Side-chain chemistry at a nanobody interface

How does a binder hold on to a mostly helical surface where hydrocarbon side chains lie among acids, bases and amides? Covering hydrocarbon is generally favorable, but polar groups that lose their water need partners in return. This is the problem posed by our target, a polymerase nucleotidyl transferase domain-containing protein from Bacteroidota.

Target sequence: MMKLIEDKLNDIIVLCKVHQVKSIALFGSTAKDTMHENSDIDFLVQFSDKIEVLDYADNYFSLLEKLEKLMGKKIDLVSRKSLKNPVLIEEIDRSKVDLYAA

Starting nanobody sequence: DVQLVESGGGLVQPGGSLRLSCAASGFTLSTYTMGWFRQAPGKEREFIGAISSRNGFPFYAVSEWGRFTISRDNSKNTLYLQMNSLRPEDTAVYYCAATRGRYAYLPEEYDYWGQGTLVTVSS

Co-folded model of the target and the binder:
Amino acid sequence: MMKLIEDKLNDIIVLCKVHQVKSIALFGSTAKDTMHENSDIDFLVQFSDKIEVLDYADNYFSLLEKLEKLMGKKIDLVSRKSLKNPVLIEEIDRSKVDLYAA
Amino acid sequence: DVQLVESGGGLVQPGGSLRLSCAASGFTLSTYTMGWFRQAPGKEREFIGAISSRNGFPFYAVSEWGRFTISRDNSKNTLYLQMNSLRPEDTAVYYCAATRGRYAYLPEEYDYWGQGTLVTVSS
Repeated sequence: MMKLIEDKLNDIIVLCKVHQVKSIALFGSTAKDTMHENSDIDFLVQFSDKIEVLDYADNYFSLLEKLEKLMGKKIDLVSRKSLKNPVLIEEIDRSKVDLYAA
Repeated sequence: DVQLVESGGGLVQPGGSLRLSCAASGFTLSTYTMGWFRQAPGKEREFIGAISSRNGFPFYAVSEWGRFTISRDNSKNTLYLQMNSLRPEDTAVYYCAATRGRYAYLPEEYDYWGQGTLVTVSS
């Protein structure tokens, strides 16, 4: 579980840099160490404030596709800007496992 | 006829600096994502960094933080790699590569390759 993340961490970081990611973390069942072998990997991302609006969608979908290829698992990629529910936001922030911050 | 020709390799002492050049012909360098890779003996090709075709923004592998700088001169159709604080572990054949892909960092994502230039860091 965390061994898979650790083995791929350098590549995850390069993907973050290429896609102008400010930070990436694990959350949900992945962060709580309840992940089964068939479980999706839940990533929380925050893109750079300097990203252009037209680049945001392209960077999001490209990052998702490349993370799925890299990890060999289905990825649930959630952008922090898309979160609106304050109760959900607080729970995620409490339980997340940070992987990279620029 | 697309060609990439690396130059500037050689023998350098630890702590030294070296500037590699990659002359491109057959295409306009600024319309491609241009990358630098290296291959040490017995190892796979390793990504160093690249300049994006879209905005000229460089991005680098984690291991090369702060020591290497990628730049380009569009008037000369040439890509550069400035290497500072060189270490024996930097000994490798250095390659430039080109692709139309915007997010490329893996060797299989690059379409055109130079022949490489050898850099040896030894006392």

Nothing here is measured: structures and outcomes alike are computed. Residues are numbered sequentially along each chain, without an antibody numbering scheme.

The 123-residue nanobody meets the target through its CDR2 and CDR3 loops and part of its framework. Every substitution is in the binder, and each candidate is built on and compared with the baseline, the best design so far.

Q: In CDR3, binder Tyr103 lies against target Val18, His19, Asn59, Ser62 and Lys66, and hydrogen-bonds to Asn59. Might p.Tyr103Glu weaken predicted binding?

A: Yes, it is predicted to be far weaker. The candidate cannot be placed reliably on the target. A short, charged side chain probably makes a poor replacement for a broad, partly buried ring.

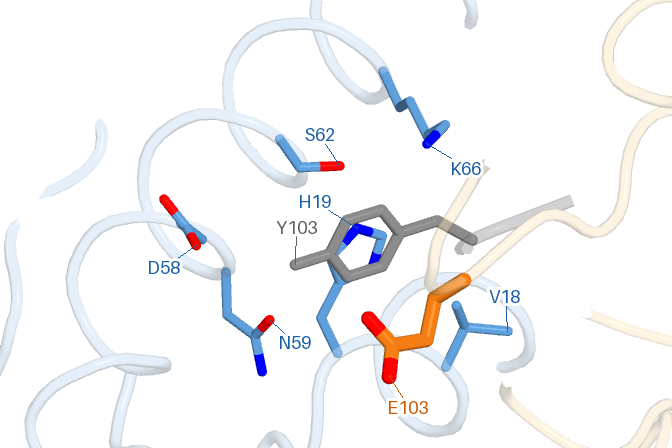
The p.Tyr103Glu site, with the old side chain gray, the new one orange, and target residues including Val18, His19 and Asn59 blue. Dashes in these pictures mark polar contacts in a single prediction; the text follows the consensus of the predictions, so the two can differ.

Q: Is p.Tyr103Val, which puts a small hydrocarbon in place of that same ring, predicted to bind more strongly than the baseline?

A: No, far more weakly in the model, again without a dependable binding arrangement. Hydrophobicity alone seems insufficient, perhaps because valine lacks the reach.

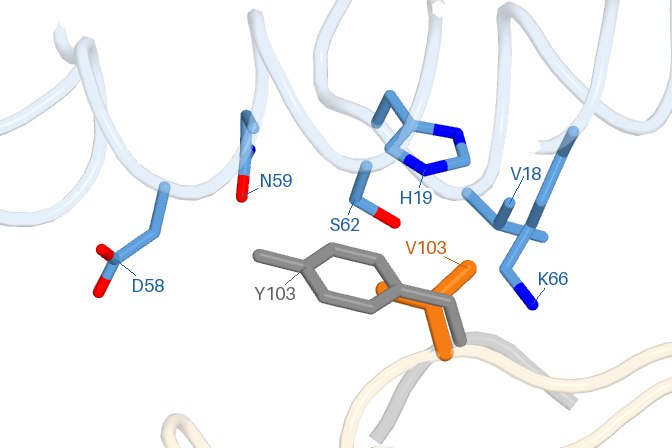
Substitution p.Tyr103Val beside target Val18, His19, Asn59 and Ser62.

Q: Binder Glu109 in CDR3 forms a salt bridge with target Lys66. Would we expect a better binder from ordering p.Glu109Arg?

A: No, the prediction is about equivalent, and we keep Glu109. Arginine finds no lasting partner, and the nanobody sits differently on the target. The bridge may be dispensable, though the changed placement clouds that inference.

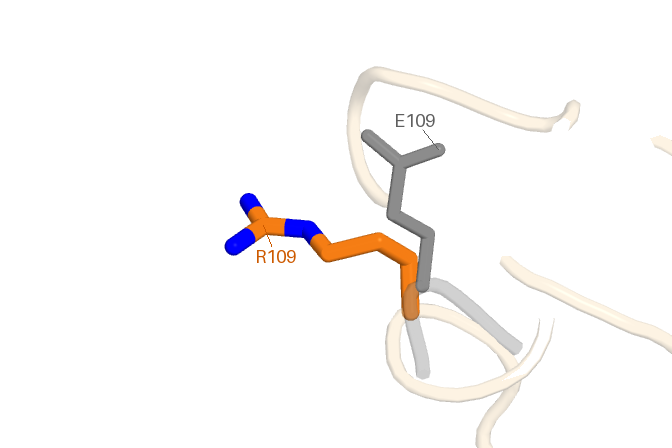
Substitution p.Glu109Arg, with the old binder overlaid on the new pose and no target residue near enough to draw.

Q: Binder Arg102 in CDR3 pairs with target Asp55 and Asp58. Can you tell whether p.Arg102Glu weakens predicted binding?

A: Yes, the predicted loss is large, and the complex becomes uncertain. The likely cause is repulsion, since an acid now replaces the partner of neighboring target acids.

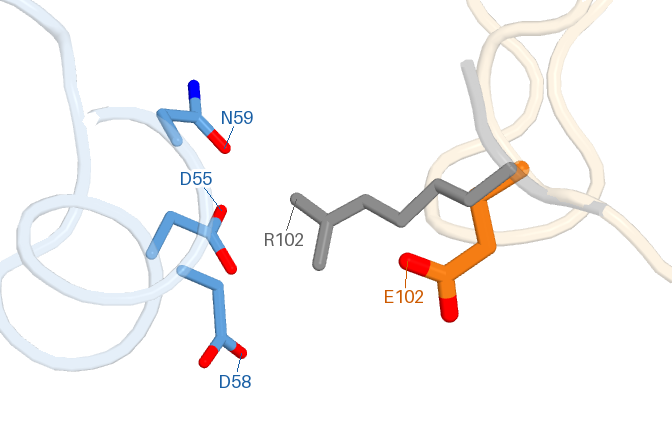
Substitution p.Arg102Glu overlaid on the earlier pose, with target Asp55, Asp58 and Asn59.

Q: Binder Arg54 in CDR2 forms salt bridges with target Glu52 and Asp55 and rests against the latter, while binder Tyr110 in CDR3 has no consistent contact. Is a candidate with p.Arg54Lys and p.Tyr110Phe modelled as a stronger binder than the baseline?

A: Yes, stronger in the model, and both substitutions enter the baseline. Lys54 bridges only to Asp55, and Phe110 still has no regular partner. These contacts do not explain the gain, and neither substitution can take the credit alone.

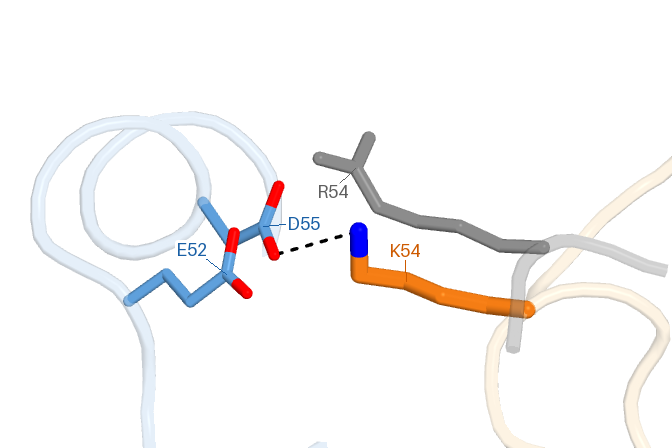
Substitution p.Arg54Lys with target Glu52 and Asp55.

Q: Binder Tyr103 keeps its neighbors in this baseline, and its hydrogen bonding includes the backbone of target Asn59. Would ordering p.Tyr103Leu give us a better predicted binder?

A: No, a worse one is predicted. Leucine touches target Val18, His19, Asp58 and Asn59 and makes a backbone hydrogen bond to Lys66. Elsewhere, binder Lys54 gains a bridge to target Glu52, and binder Arg102 leans on Asp55 and hydrogen-bonds to Asn59. These additions apparently cannot make up for the ring.

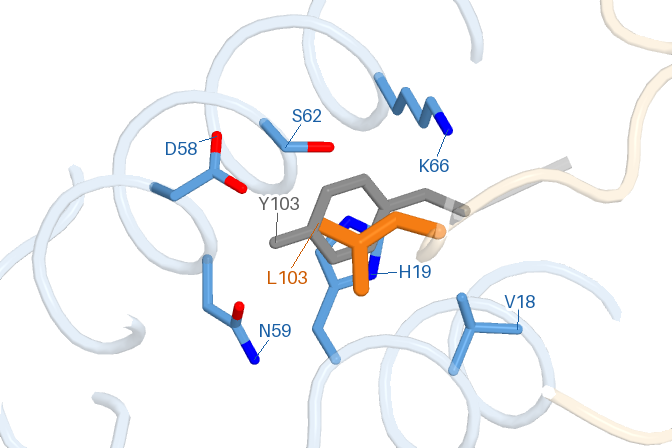
Substitution p.Tyr103Leu among target Val18, His19, Asp58, Asn59 and Lys66.

Q: Binder Lys54 pairs with target Asp55, and binder Tyr103 supplies both ring packing and hydrogen bonds to Asn59. Might p.Lys54Arg with p.Tyr103Phe make a weaker binder in the model?

A: Not weaker, just about equivalent as predicted, so the baseline stands. Arg54 keeps the Asp55 bridge, and Phe103 keeps the ring's packing without the hydrogen bonds. This suggests that the ring matters more than its hydroxyl, although the substitutions could offset each other.

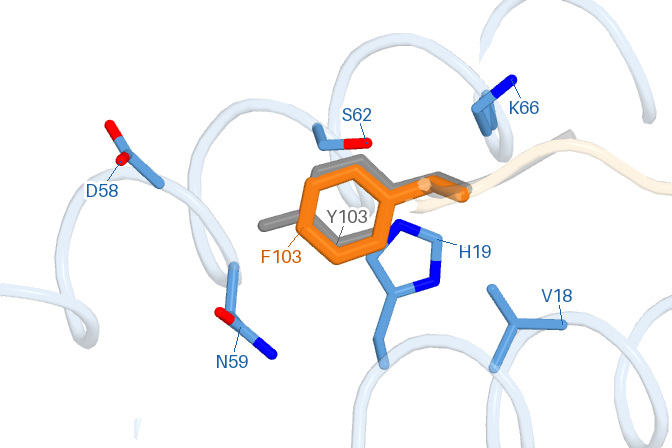
Substitution p.Tyr103Phe with target Val18, His19, Asn59, Ser62 and Lys66.

Q: In CDR2, binder Asn55 grazes target Gln20, and binder Phe59 covers target Val14 and Val18. Is p.Asn55Tyr with p.Phe59Leu predicted to bind more strongly than the baseline?

A: No, predicted binding is far weaker, with no trustworthy placement. Added bulk at binder position 55, altered shape at 59, or both could be responsible.

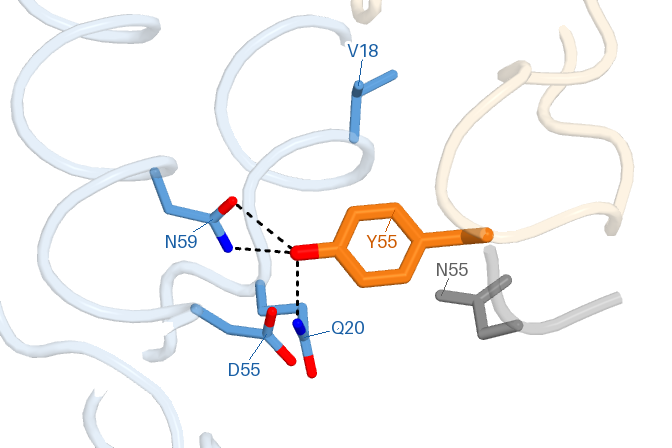
Substitution p.Asn55Tyr near target Val18, Gln20, Asp55 and Asn59.

Q: Binder Tyr103 still spans the patch from target Val18 to Lys66. Should we expect a better binder if we order p.Tyr103Glu on the present baseline?

A: No, we should expect a far worse one. As on the starting design, no convincing complex emerges, which supports the idea that this patch accommodates a carboxylate poorly.

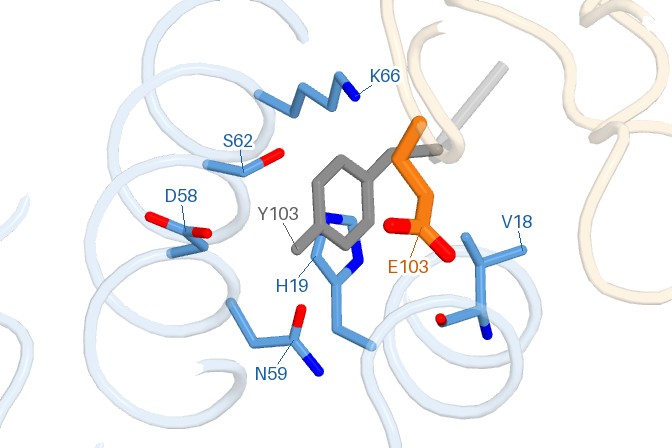
Substitution p.Tyr103Glu beside target Val18, His19, Asp58 and Lys66.

Q: Binder Phe59 rests on target Val14 and Val18, and binder Tyr105 in CDR3 on Val14 and Leu15. Would you say that p.Phe59Met with p.Tyr105Ser weakens predicted binding?

A: Yes, the model makes it far weaker and cannot settle on a placement. Removing both rings probably uncovers the hydrophobic face of this target helix, but we cannot divide the blame.

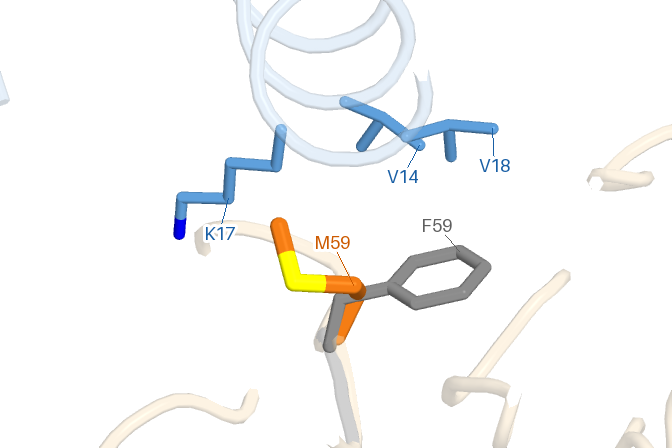
Substitution p.Phe59Met overlaid on the earlier pose, with target Val14, Lys17 and Val18.

Q: Binder Gly101 in CDR3 makes no persistent contact with the target. Is p.Gly101Asp computed to be a stronger binder than the baseline?

A: Yes, it is computed to be stronger, and we carry it forward. Asp101 forms a salt bridge with target Lys66. Binder Tyr105 also gains contact with target Asp11, while Tyr103 loses contact with Val18. The new charge pair is the likeliest source of the gain.

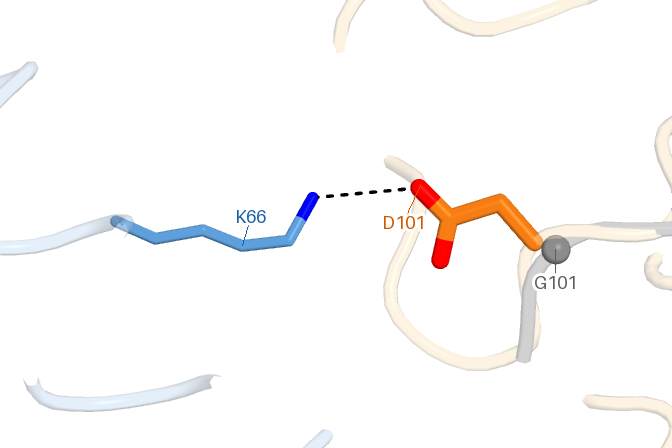
Substitution p.Gly101Asp with target Lys66.

Q: Binder Tyr103 now touches target His19, Asn59, Ser62 and Lys66, still hydrogen-bonding to Asn59. Would ordering p.Tyr103Thr improve predicted binding?

A: No, it is predicted to be far worse, and the nanobody's position is unresolved. Threonine offers a hydroxyl, but presumably too little surface and reach to stand in for a ring.

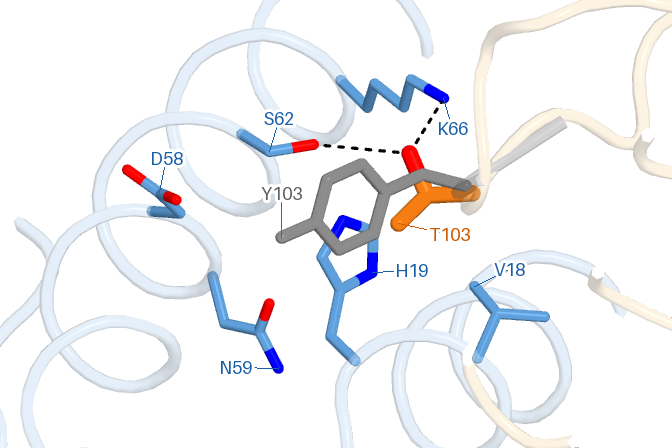
Substitution p.Tyr103Thr among target His19, Asn59, Ser62 and Lys66.

Q: Binder Asp101 pairs with target Lys66. Might p.Asp101Gln give a weaker predicted binder?

A: Yes, far weaker by prediction. Glutamine only brushes Lys66, and binder Tyr105 loses target Asp11, although Tyr103 regains Val18 and adds a backbone hydrogen bond to Lys66. With both glycine and glutamine trailing aspartate, negative charge appears to be what helps here.

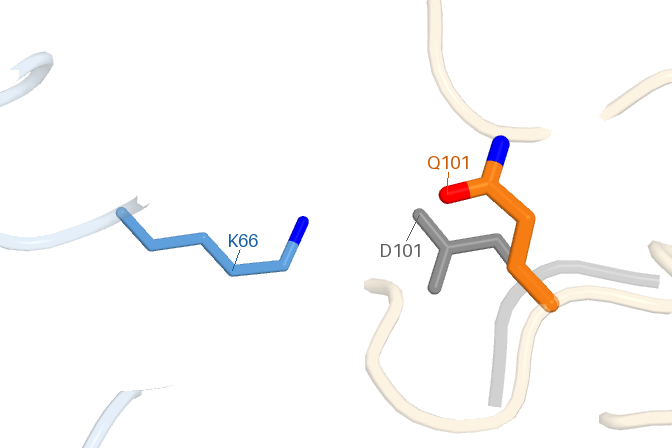
Substitution p.Asp101Gln with target Lys66.

Q: In the current baseline, binder Lys54 simply rests against target Asp55. Is p.Lys54Asn expected to bind more strongly?

A: No, predicted binding is about the same, and lysine stays. Asparagine makes only glancing contact with Asp55, so a positive charge seems optional at this position.

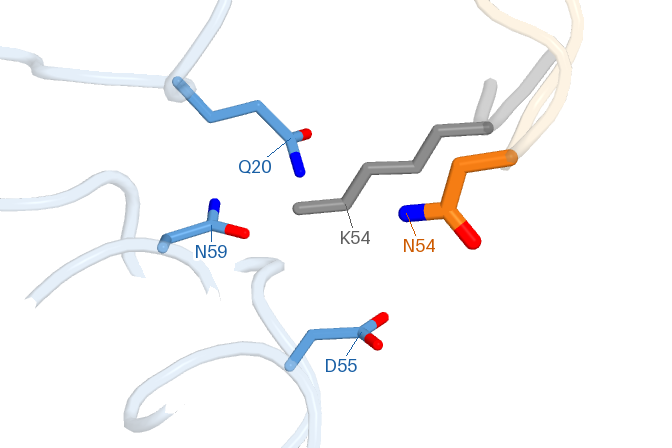
Substitution p.Lys54Asn near target Gln20, Asp55 and Asn59.

Q: Binder Phe59 still lies over target Val14 and Val18. Would ordering p.Phe59Val give us a better binder, according to the model?

A: Yes, a better predicted binder, which becomes the baseline. Val59 sits against target Lys17 and Val18, while binder Lys54 gains a bridge to Glu52 and Tyr103 recovers Val18. A compact side chain may let the surrounding loops settle more comfortably.

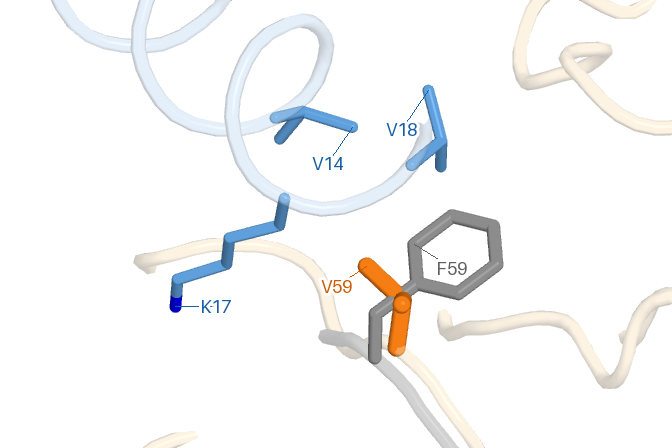
Substitution p.Phe59Val with target Val14, Lys17 and Val18.

Q: With binder Val59 touching target Lys17 and Val18, can you tell whether p.Val59Met weakens predicted binding?

A: Yes, it is predicted to be weaker, so valine stays. Methionine keeps those neighbors and adds Val14, and binder Tyr60 gains a backbone hydrogen bond to target Lys17. The contacts do not explain the loss, though a long, flexible chain may cost more to hold still.

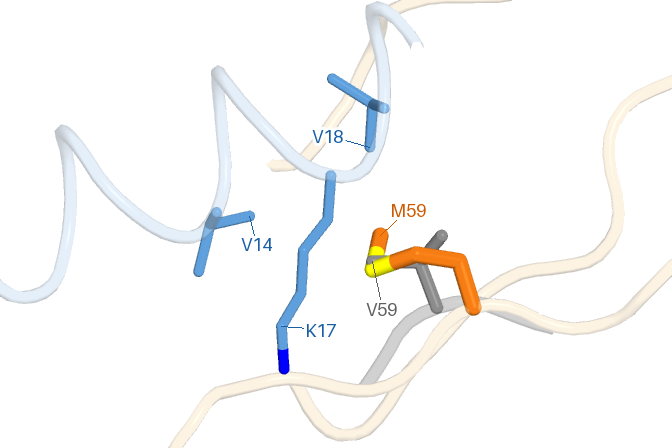
Substitution p.Val59Met with target Val14, Lys17 and Val18.

The best design of this ranked series carries p.Arg54Lys, p.Phe59Val, p.Gly101Asp and p.Tyr110Phe. It is predicted to bind far better than the start, and its interface is modelled with confidence.

Final sequence: DVQLVESGGGLVQPGGSLRLSCAASGFTLSTYTMGWFRQAPGKEREFIGAISSKNGFPVYAVSEWGRFTISRDNSKNTLYLQMNSLRPEDTAVYYCAATRDRYAYLPEEFDYWGQGTLVTVSS

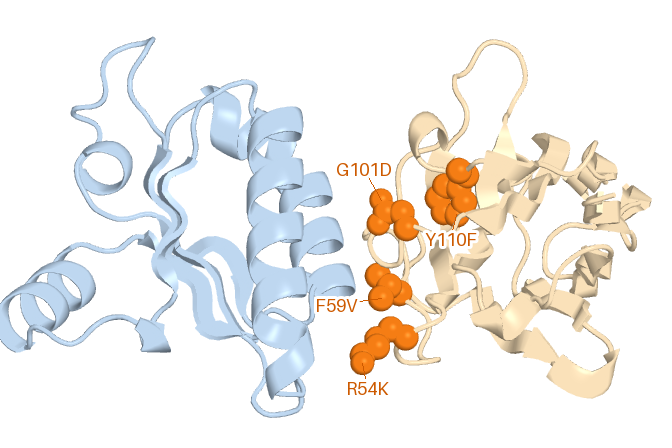
The whole final complex, with the target pale blue, the binder pale orange, and side chains that differ from the start as orange spheres.

What, then, does this target want? The predictions favor a CDR3 with aspartate at 101 facing target Lys66, arginine at 102 facing Asp55 and Asp58, and an aromatic ring at 103 against Val18, His19, Asn59, Ser62 and Lys66. Tyrosine serves there, and phenylalanine may too, though it appears only alongside another substitution.

Along the target helix bearing Val14 and Val18, the predictions favor compact valine at binder position 59 over phenylalanine or methionine. Binder Tyr105 covers target Asp11, Val14 and Leu15, while framework Phe47 meets Val14 and framework Val62 meets Asn10 and Ile13, although no candidate isolates their contributions. Binder positions 54 and 109 look more tolerant, despite their salt bridges. The predictions argue against an acid at 102, glutamine at 101, nonaromatic side chains at 103, and the pairings of p.Asn55Tyr with p.Phe59Leu and p.Phe59Met with p.Tyr105Ser.